# Designing a minibinder for the GTE3 bromodomain

The target was the bromodomain of the chloroplastic transcription factor GTE3 from Arabidopsis thaliana.

Target sequence: KGTVQILKSCNNLLTKLMKHKSGWIFNTPVDVVTLGLHDYHNIIKEPMDLGTVKTRLSKSLYKSPLEFAEDVRLTFNNAMLYNPVGHDVYHMAEILLNLFEEKWVPL

Starting binder sequence: MSEEERERVRRRAEELLREMEEYFGEEFPEEMIERVKEEAEKFAGKSDDAFRANVMYFILPERYKWKKRQ

Computed backbone of the complex, before any changes:
């Protein structure tokens, strides 16, 4: 289908992720300085968040839906890399990544 | 920061804490609640979305610490 239809589908899925009760923590950039996360940029080389994804989508900055998917995955993969297994942020990221992959395959 | 602004920020943090208590189905220890309120003061002046997300980024590790003390 056309680019507008694909963009709308991406936006609908993104909205679902951003409104998910496990997901709103991922809706803005991690404020590394204020949170005092001294090692964050040593571990996370490409920060990403769903708010940035939404902005990029609305500005037509993704050349394909694969680029959109890469940034969504990056958001949750960063959280699962930085945060240990067993911690809440890891678990919440895992839930949202699984939901994304489940819904993304049919798109 | 004025005392009024500090209290406003702390009330916002309390609202988030109550939301997370509902999410997890538990009540947080009073000492944890106070620590989160103090940390939230560092996010005064941030947009509503940024305040909410980043204060939550502090709440979750704190919850983990208190959970492990059980």
């Amino acid at each position: 289908k056309g680019t507008v239809q694909i963009l709308k589908s991406c936006n609908n899925l993104l909205t679902k992720l951003m409104k998910h009760k496990s997901g709103w923590i991922f809706n803005t950039p991690v404020d590394v300085v204020t949170l005092g996360l001294h090692d964050y940029h040593n571990i996370i080389k490409e920060p990403m968040d769903l708010g940035t994804v939404k902005t990029r989508l609305s500005k037509s900055l993704y050349k394909s839906p694969l680029e959109f998917a890469e940034d969504v995955r990056l958001t949750f993969n960063n959280a699962m890399l930085y945060n240990p297994v067993g911690h809440d942020v890891y678990h919440m990221a895992e839930i949202l990544l699984n939901l994304f992959e489940e819904k993304w395959v049919p798109l | 920061m004025s005392e009024e602004e500090r209290e406003r920020v702390r009330r916002r943090a309390e609202e988030l804490l109550r939301e997370m208590e509902e999410y997890f189905g538990e009540e947080f220890p009073e000492e944890m609640i106070e620590r989160v309120k103090e940390e939230a003061e560092k996010f005064a002046g941030k947009s509503d979305d940024a305040f909410r997300a980043n204060v939550m980024y502090f709440i979750l590790p704190e919850r983990y610490k208190w959970k492990k003390r059980q």

All structures and binding effects here were computed, and experiments might show otherwise.

## The binder's three helices

The first mutant combined Glu39Trp and Phe43Tyr in binder helix 2. Neither old residue had assignable contacts, because the starting design could not be placed reliably on the target. The calculation disfavored the pair. The mutant's placement was also uncertain, leaving no structural explanation.

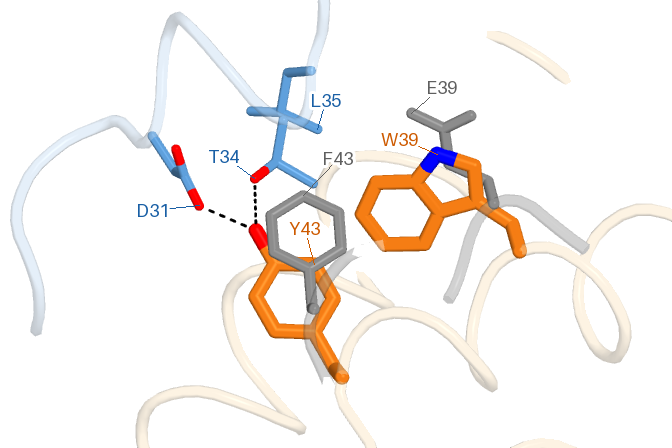
Phe43Tyr and Glu39Trp near target Asp31, Thr34 and Leu35, with old side chains in gray, new ones in orange and target residues in blue. These views use one predicted model apiece and draw its polar contacts as dashes; a bond that most other predictions lack is treated as absent in the text.

Phe43Tyr was next joined by Lys46His in the following loop and Asp49Pro in helix 3, all at sites without known partners. These swaps were predicted to diminish binding relative to the start, and no clear binding mode emerged.

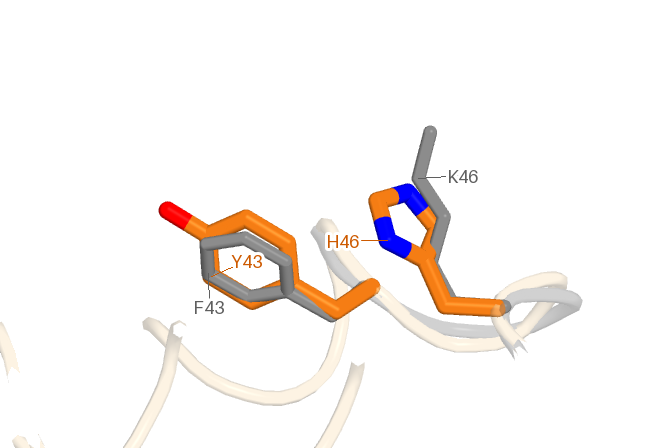
Phe43Tyr and Lys46His, with the old binder laid onto the new pose and no target residue close enough to draw.

Phe24Lys in helix 1, with Arg52Asn and Met56Ser in helix 3, replaced three large side chains whose contacts were unresolved. The set was computed to be unfavorable. Losing two hydrophobic groups may have mattered, but there was no dependable complex to inspect.

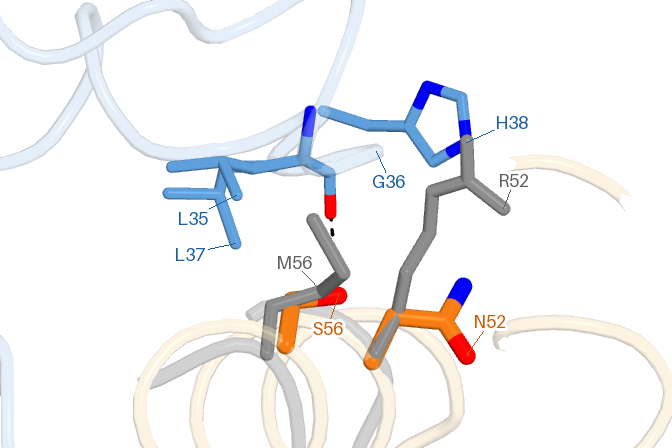
Met56Ser and Arg52Asn near target Leu35, Gly36, Leu37 and His38, with the old binder laid onto the new pose.

Met20Gln in helix 1 came with Tyr57Leu and Arg63His in helix 3, again with the original contacts unknown. The mutant was predicted to destabilize the complex, and its position on the target stayed undefined.

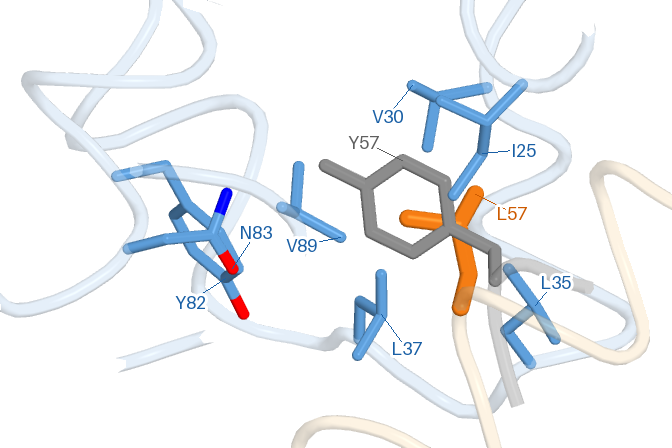
Tyr57Leu among target Ile25, Val30, Leu35, Leu37, Tyr82, Asn83 and Val89.

Leu16Met and Asp49Gly altered helices 1 and 3 of the same unplaced starting design. They were disfavored by the calculation, and the mutant offered no trustworthy contacts to show why.

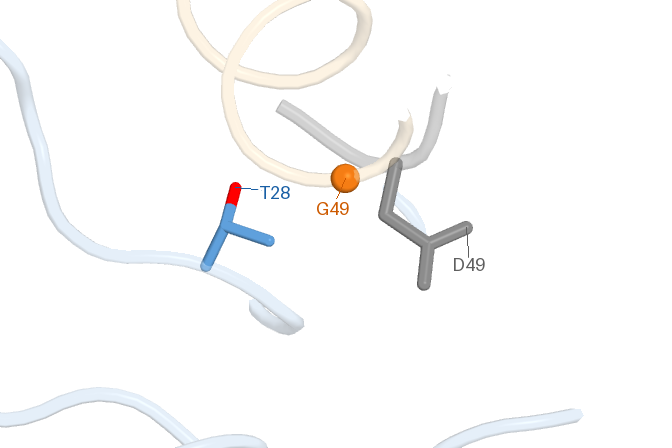
Asp49Gly beside target Thr28.

Arg52Lys, Ala53Asn and Arg63Lys all fell in helix 3, at positions with no established partners. Although both positive charges were preserved, the trio was predicted to diminish binding. Docking remained ambiguous, and the start was still the running best.

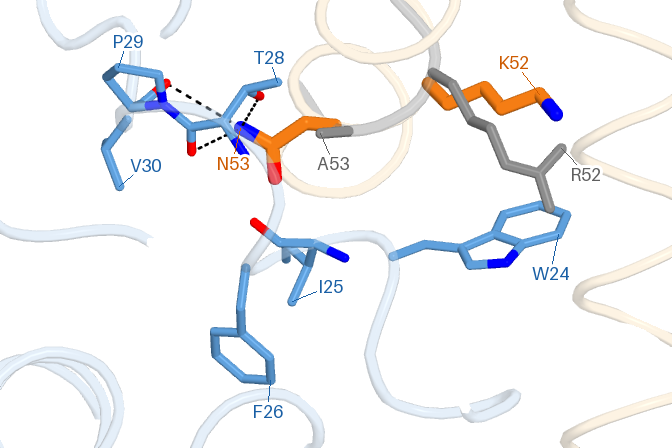
Ala53Asn and Arg52Lys near target Trp24, Ile25, Phe26, Thr28, Pro29 and Val30.

Glu39Val in helix 2 was paired with Ala53Gly in helix 3, where the old contacts were likewise unknown. The calculation favored this mutant, which became the running best and could be placed with confidence. Val39 made no lasting contact with the target, while Gly53 grazed target Trp24, Ile25 and Thr28. Removing a methyl group may have let helix 3 approach more closely, though neither swap was tested alone.

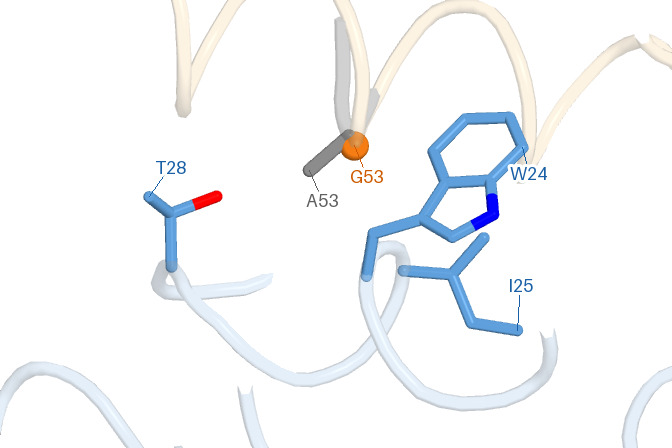
Ala53Gly beside target Trp24, Ile25 and Thr28.

## The target helices around Thr34 and Asp88

Leu16Met and Phe43Tyr were tried on this new background. Binder Leu16 had rested against target Trp24, and Phe43 against target Asp31, Thr34 and Leu35. The pair was computed to be unfavorable. The defined binding mode disappeared, perhaps because a more flexible side chain or an added hydroxyl fitted these surfaces poorly.

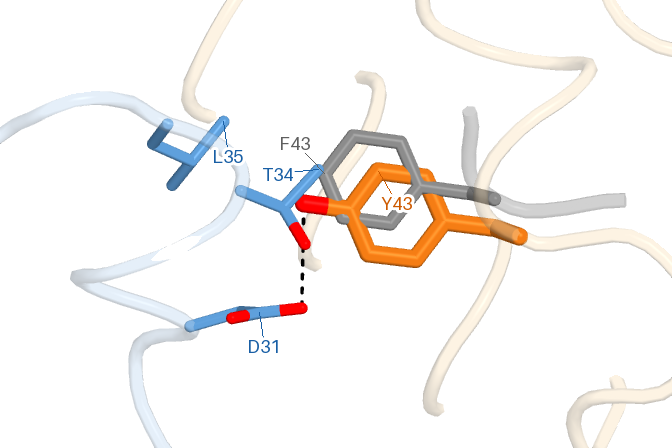
Phe43Tyr beside target Asp31, Thr34 and Leu35.

Met20Leu changed a residue that only brushed target Trp24, and Leu60His one that lay against target Ile25, Asp88, Val89 and Met92. Together they were predicted to destabilize the complex. No reliable placement remained, and a polar histidine was plausibly a poor match for that largely hydrophobic patch.

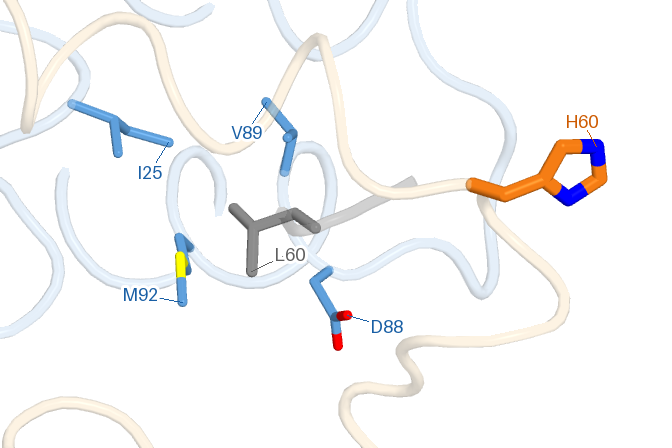
Leu60His near target Ile25, Asp88, Val89 and Met92, with the mutant laid onto the earlier design's pose.

Lys42Arg and Arg63Asp came next. Binder Lys42 had touched target Thr34, and Arg63 had formed a salt bridge with target Asp88. The calculation strongly disfavored this mutant, whose contacts could no longer be assigned. Reversing the charge at position 63 probably turned an attraction into a repulsion, although Lys42Arg may have contributed.

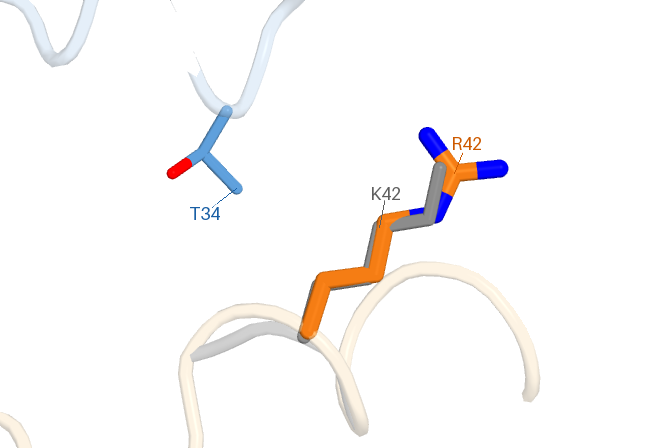
Lys42Arg beside target Thr34, with the mutant laid onto the earlier design's pose.

Another mutant combined Phe43Leu with Pro61Ile and Tyr64Phe in helix 3. Binder Phe43 had covered target Asp31, Thr34 and Leu35, Pro61 had lacked a steady partner, and Tyr64 had met target His87. The swaps were predicted to boost binding greatly, and all three entered the running best.

Leu43 retained target Asp31 and Thr34, Ile61 reached target Leu37, and Phe64 spread across target Pro84, Gly86 and His87. Elsewhere, binder Ala50 met target Thr28, Tyr57 met target Ile25, and Asn54 gained a hydrogen bond to the backbone of target Pro29. Binder Tyr23 lost its hydrogen bond to target Ser22, and Met56 left target Ile25. Proline cannot donate a backbone hydrogen bond, so replacing it may have regularized helix 3 while adding hydrophobic contact. The credit nevertheless belonged to the set.

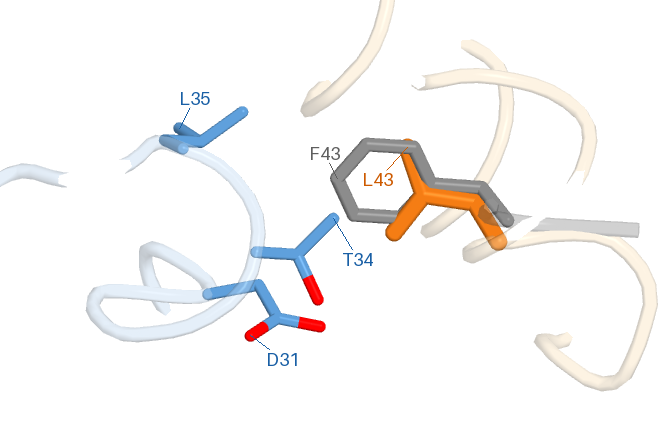
Phe43Leu beside target Asp31, Thr34 and Leu35.

## Binder helix 3 and the target loop around Pro29

Asn54Gln and Met56Ile altered neighboring parts of helix 3. Asn54 had hydrogen-bonded to the backbone of target Pro29 and Asp31 and leaned on Asp31 and Leu35, while Met56 had touched target Trp24. The pair was predicted to stabilize the complex and was carried forward.

Gln54 kept both hydrogen bonds and traded target Leu35 for Val30, and Ile56 touched both target Trp24 and Ile25. Binder Tyr57 gained target Leu37 and Ile61 gained target Leu35, whereas Lys42 left target Thr34 and Leu43 left target Asp31. The longer amide and the branched isoleucine may together have seated helix 3 better, at some cost to helix 2.

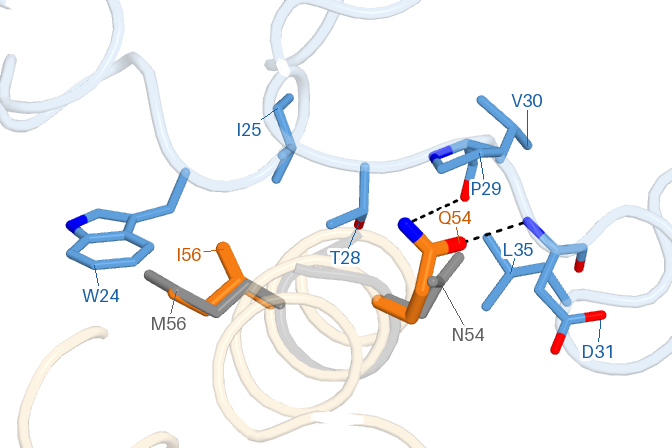
Asn54Gln and Met56Ile near target Trp24, Ile25, Pro29, Val30, Asp31 and Leu35.

Gly53Leu and Ile61Met followed. Binder Gly53 had skimmed target Trp24 and Ile25, and Ile61 had nestled against target Leu35 and Leu37. The combination was computed to be highly unfavorable. The binder lost its clear placement, possibly because leucine needed room that the close approach at position 53 did not offer.

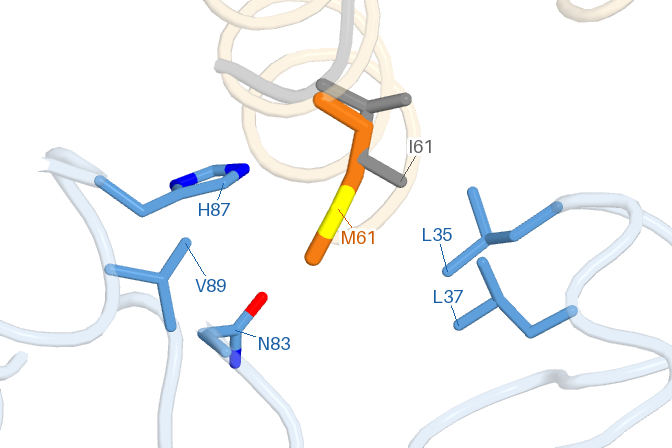
Ile61Met near target Leu35, Leu37, Asn83, His87 and Val89.

Phe24Leu was combined with two reversions, Gln54Asn and Phe64Tyr. Binder Phe24 had contacted target Asp88, Gln54 the target loop from Pro29 to Asp31, and Phe64 target Pro84, Gly86 and His87. Predicted binding diminished. Leu24 scarcely reached target Asp88, Asn54 kept the hydrogen bonds but exchanged target Val30 for Leu35, and Tyr64 kept the same partners. Binder Tyr57 lost target Leu37 and Leu60 lost target Ile25. Looser packing seemed to outweigh the return of binder Lys42 and Leu43 to target Thr34 and Asp31, respectively.

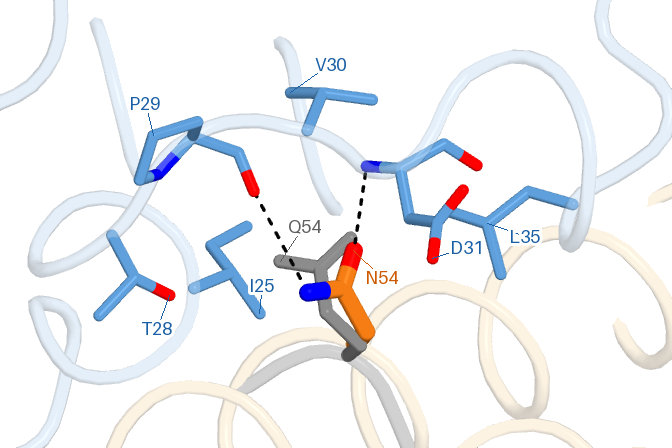
Gln54Asn near target Ile25, Thr28, Pro29, Val30, Asp31 and Leu35.

Gly53Ser and Gln54Asn changed the glycine beside target Trp24 and Ile25 and the glutamine bonded to the target loop. The calculation disfavored the pair. Ser53 nonetheless hydrogen-bonded to the backbone of target Trp24 and touched Ile25, and the same helix 2 contacts returned. Asn54 again shifted from target Val30 to Leu35, which binder Ile61 no longer reached. The extra hydrogen bond apparently did not compensate for the altered fit of helix 3.

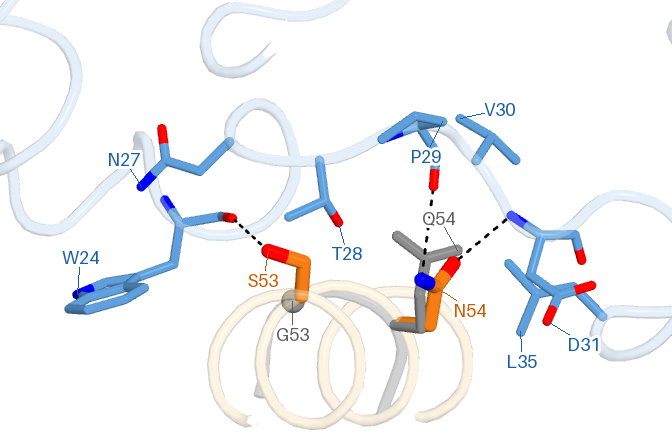
Gln54Asn and Gly53Ser near target Trp24, Asn27, Thr28, Pro29, Val30, Asp31 and Leu35.

Gln54Asn was then paired with Ile61Phe, at sites that had engaged target Pro29 to Asp31 and target Leu35 and Leu37, respectively. This mutant was predicted to destabilize the complex severely. Asn54 behaved as before, while Phe61 left target Leu35 and lay against Leu37, Asn83 and His87. Binder Leu43 regained target Asp31, but Tyr57 lost target Leu37 and Phe64 lost target Gly86. The bulky ring may have displaced its neighbors on the helix.

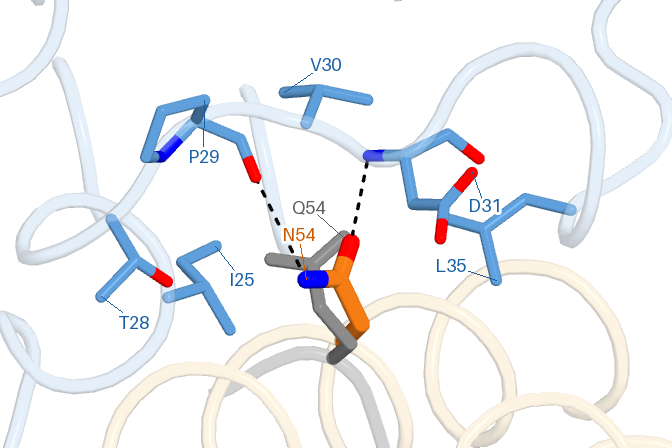
Gln54Asn beside target Pro29, Val30, Asp31 and Leu35.

Leu43Phe, Gln54Met and Phe58Trp were made together. Binder Leu43 had touched target Thr34, Gln54 had bonded to the target loop, and Phe58 had rested on target Leu35. The swaps were computed to be unfavorable. Phe43 added target Asp31 and Leu35, Trp58 kept target Leu35, and binder Ile61 lost target Leu37. Met54 lay against target Val30, Asp31 and Leu35 without either backbone hydrogen bond, suggesting that hydrophobic contact was a poor substitute for the amide.

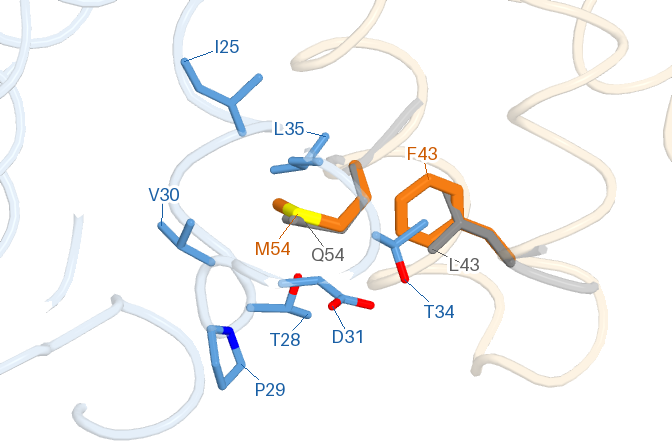
Gln54Met and Leu43Phe near target Pro29, Val30, Asp31, Thr34 and Leu35.

## The interface as a whole

The best design overall carried Glu39Val, Phe43Leu, Ala53Gly, Asn54Gln, Met56Ile, Pro61Ile and Tyr64Phe. The calculation strongly favored it over the start, and its interface was modelled with confidence.

Final binder sequence: MSEEERERVRRRAEELLREMEEYFGEEFPEEMIERVKEVAEKLAGKSDDAFRGQVIYFILIERFKWKKRQ

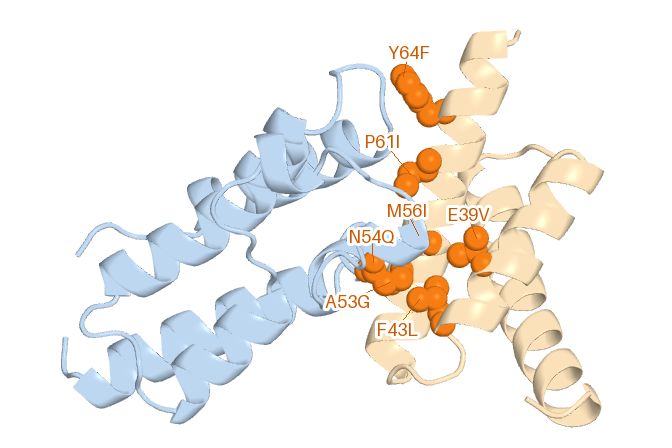
The final complex, with the target in pale blue, the binder in pale orange and side chains that differ from the start as orange spheres.

The predictions favored an interface carried by binder helix 3. Its Tyr57 lay among target Ile25, Val30, Leu35, Leu37 and Val89 and hydrogen-bonded to Asn83. Aliphatic side chains suited the surrounding positions: Ile56 against target Trp24 and Ile25, Leu60 against target Ile25, Val89 and Met92, and Ile61 against target Leu35 and Leu37. Binder Phe58 added aromatic contact with target Leu35, as did Phe64 with the target loop from Pro84 to His87. From helix 1, Tyr23 covered target Lys21 and Met92, and Phe24 met target Asp88.

The preferred design also had glycine at binder position 53, a glutamine at 54 bonding to the target backbone, and positive charges at 46 and 63 opposite target Asp31 and Asp88. The predictions argued against larger residues at binder position 53, a shorter or nonpolar side chain at 54, tyrosine at 43, histidine at 60, phenylalanine at 61 and a negative charge at 63. Because every mutant combined swaps, each of these preferences remained an inference.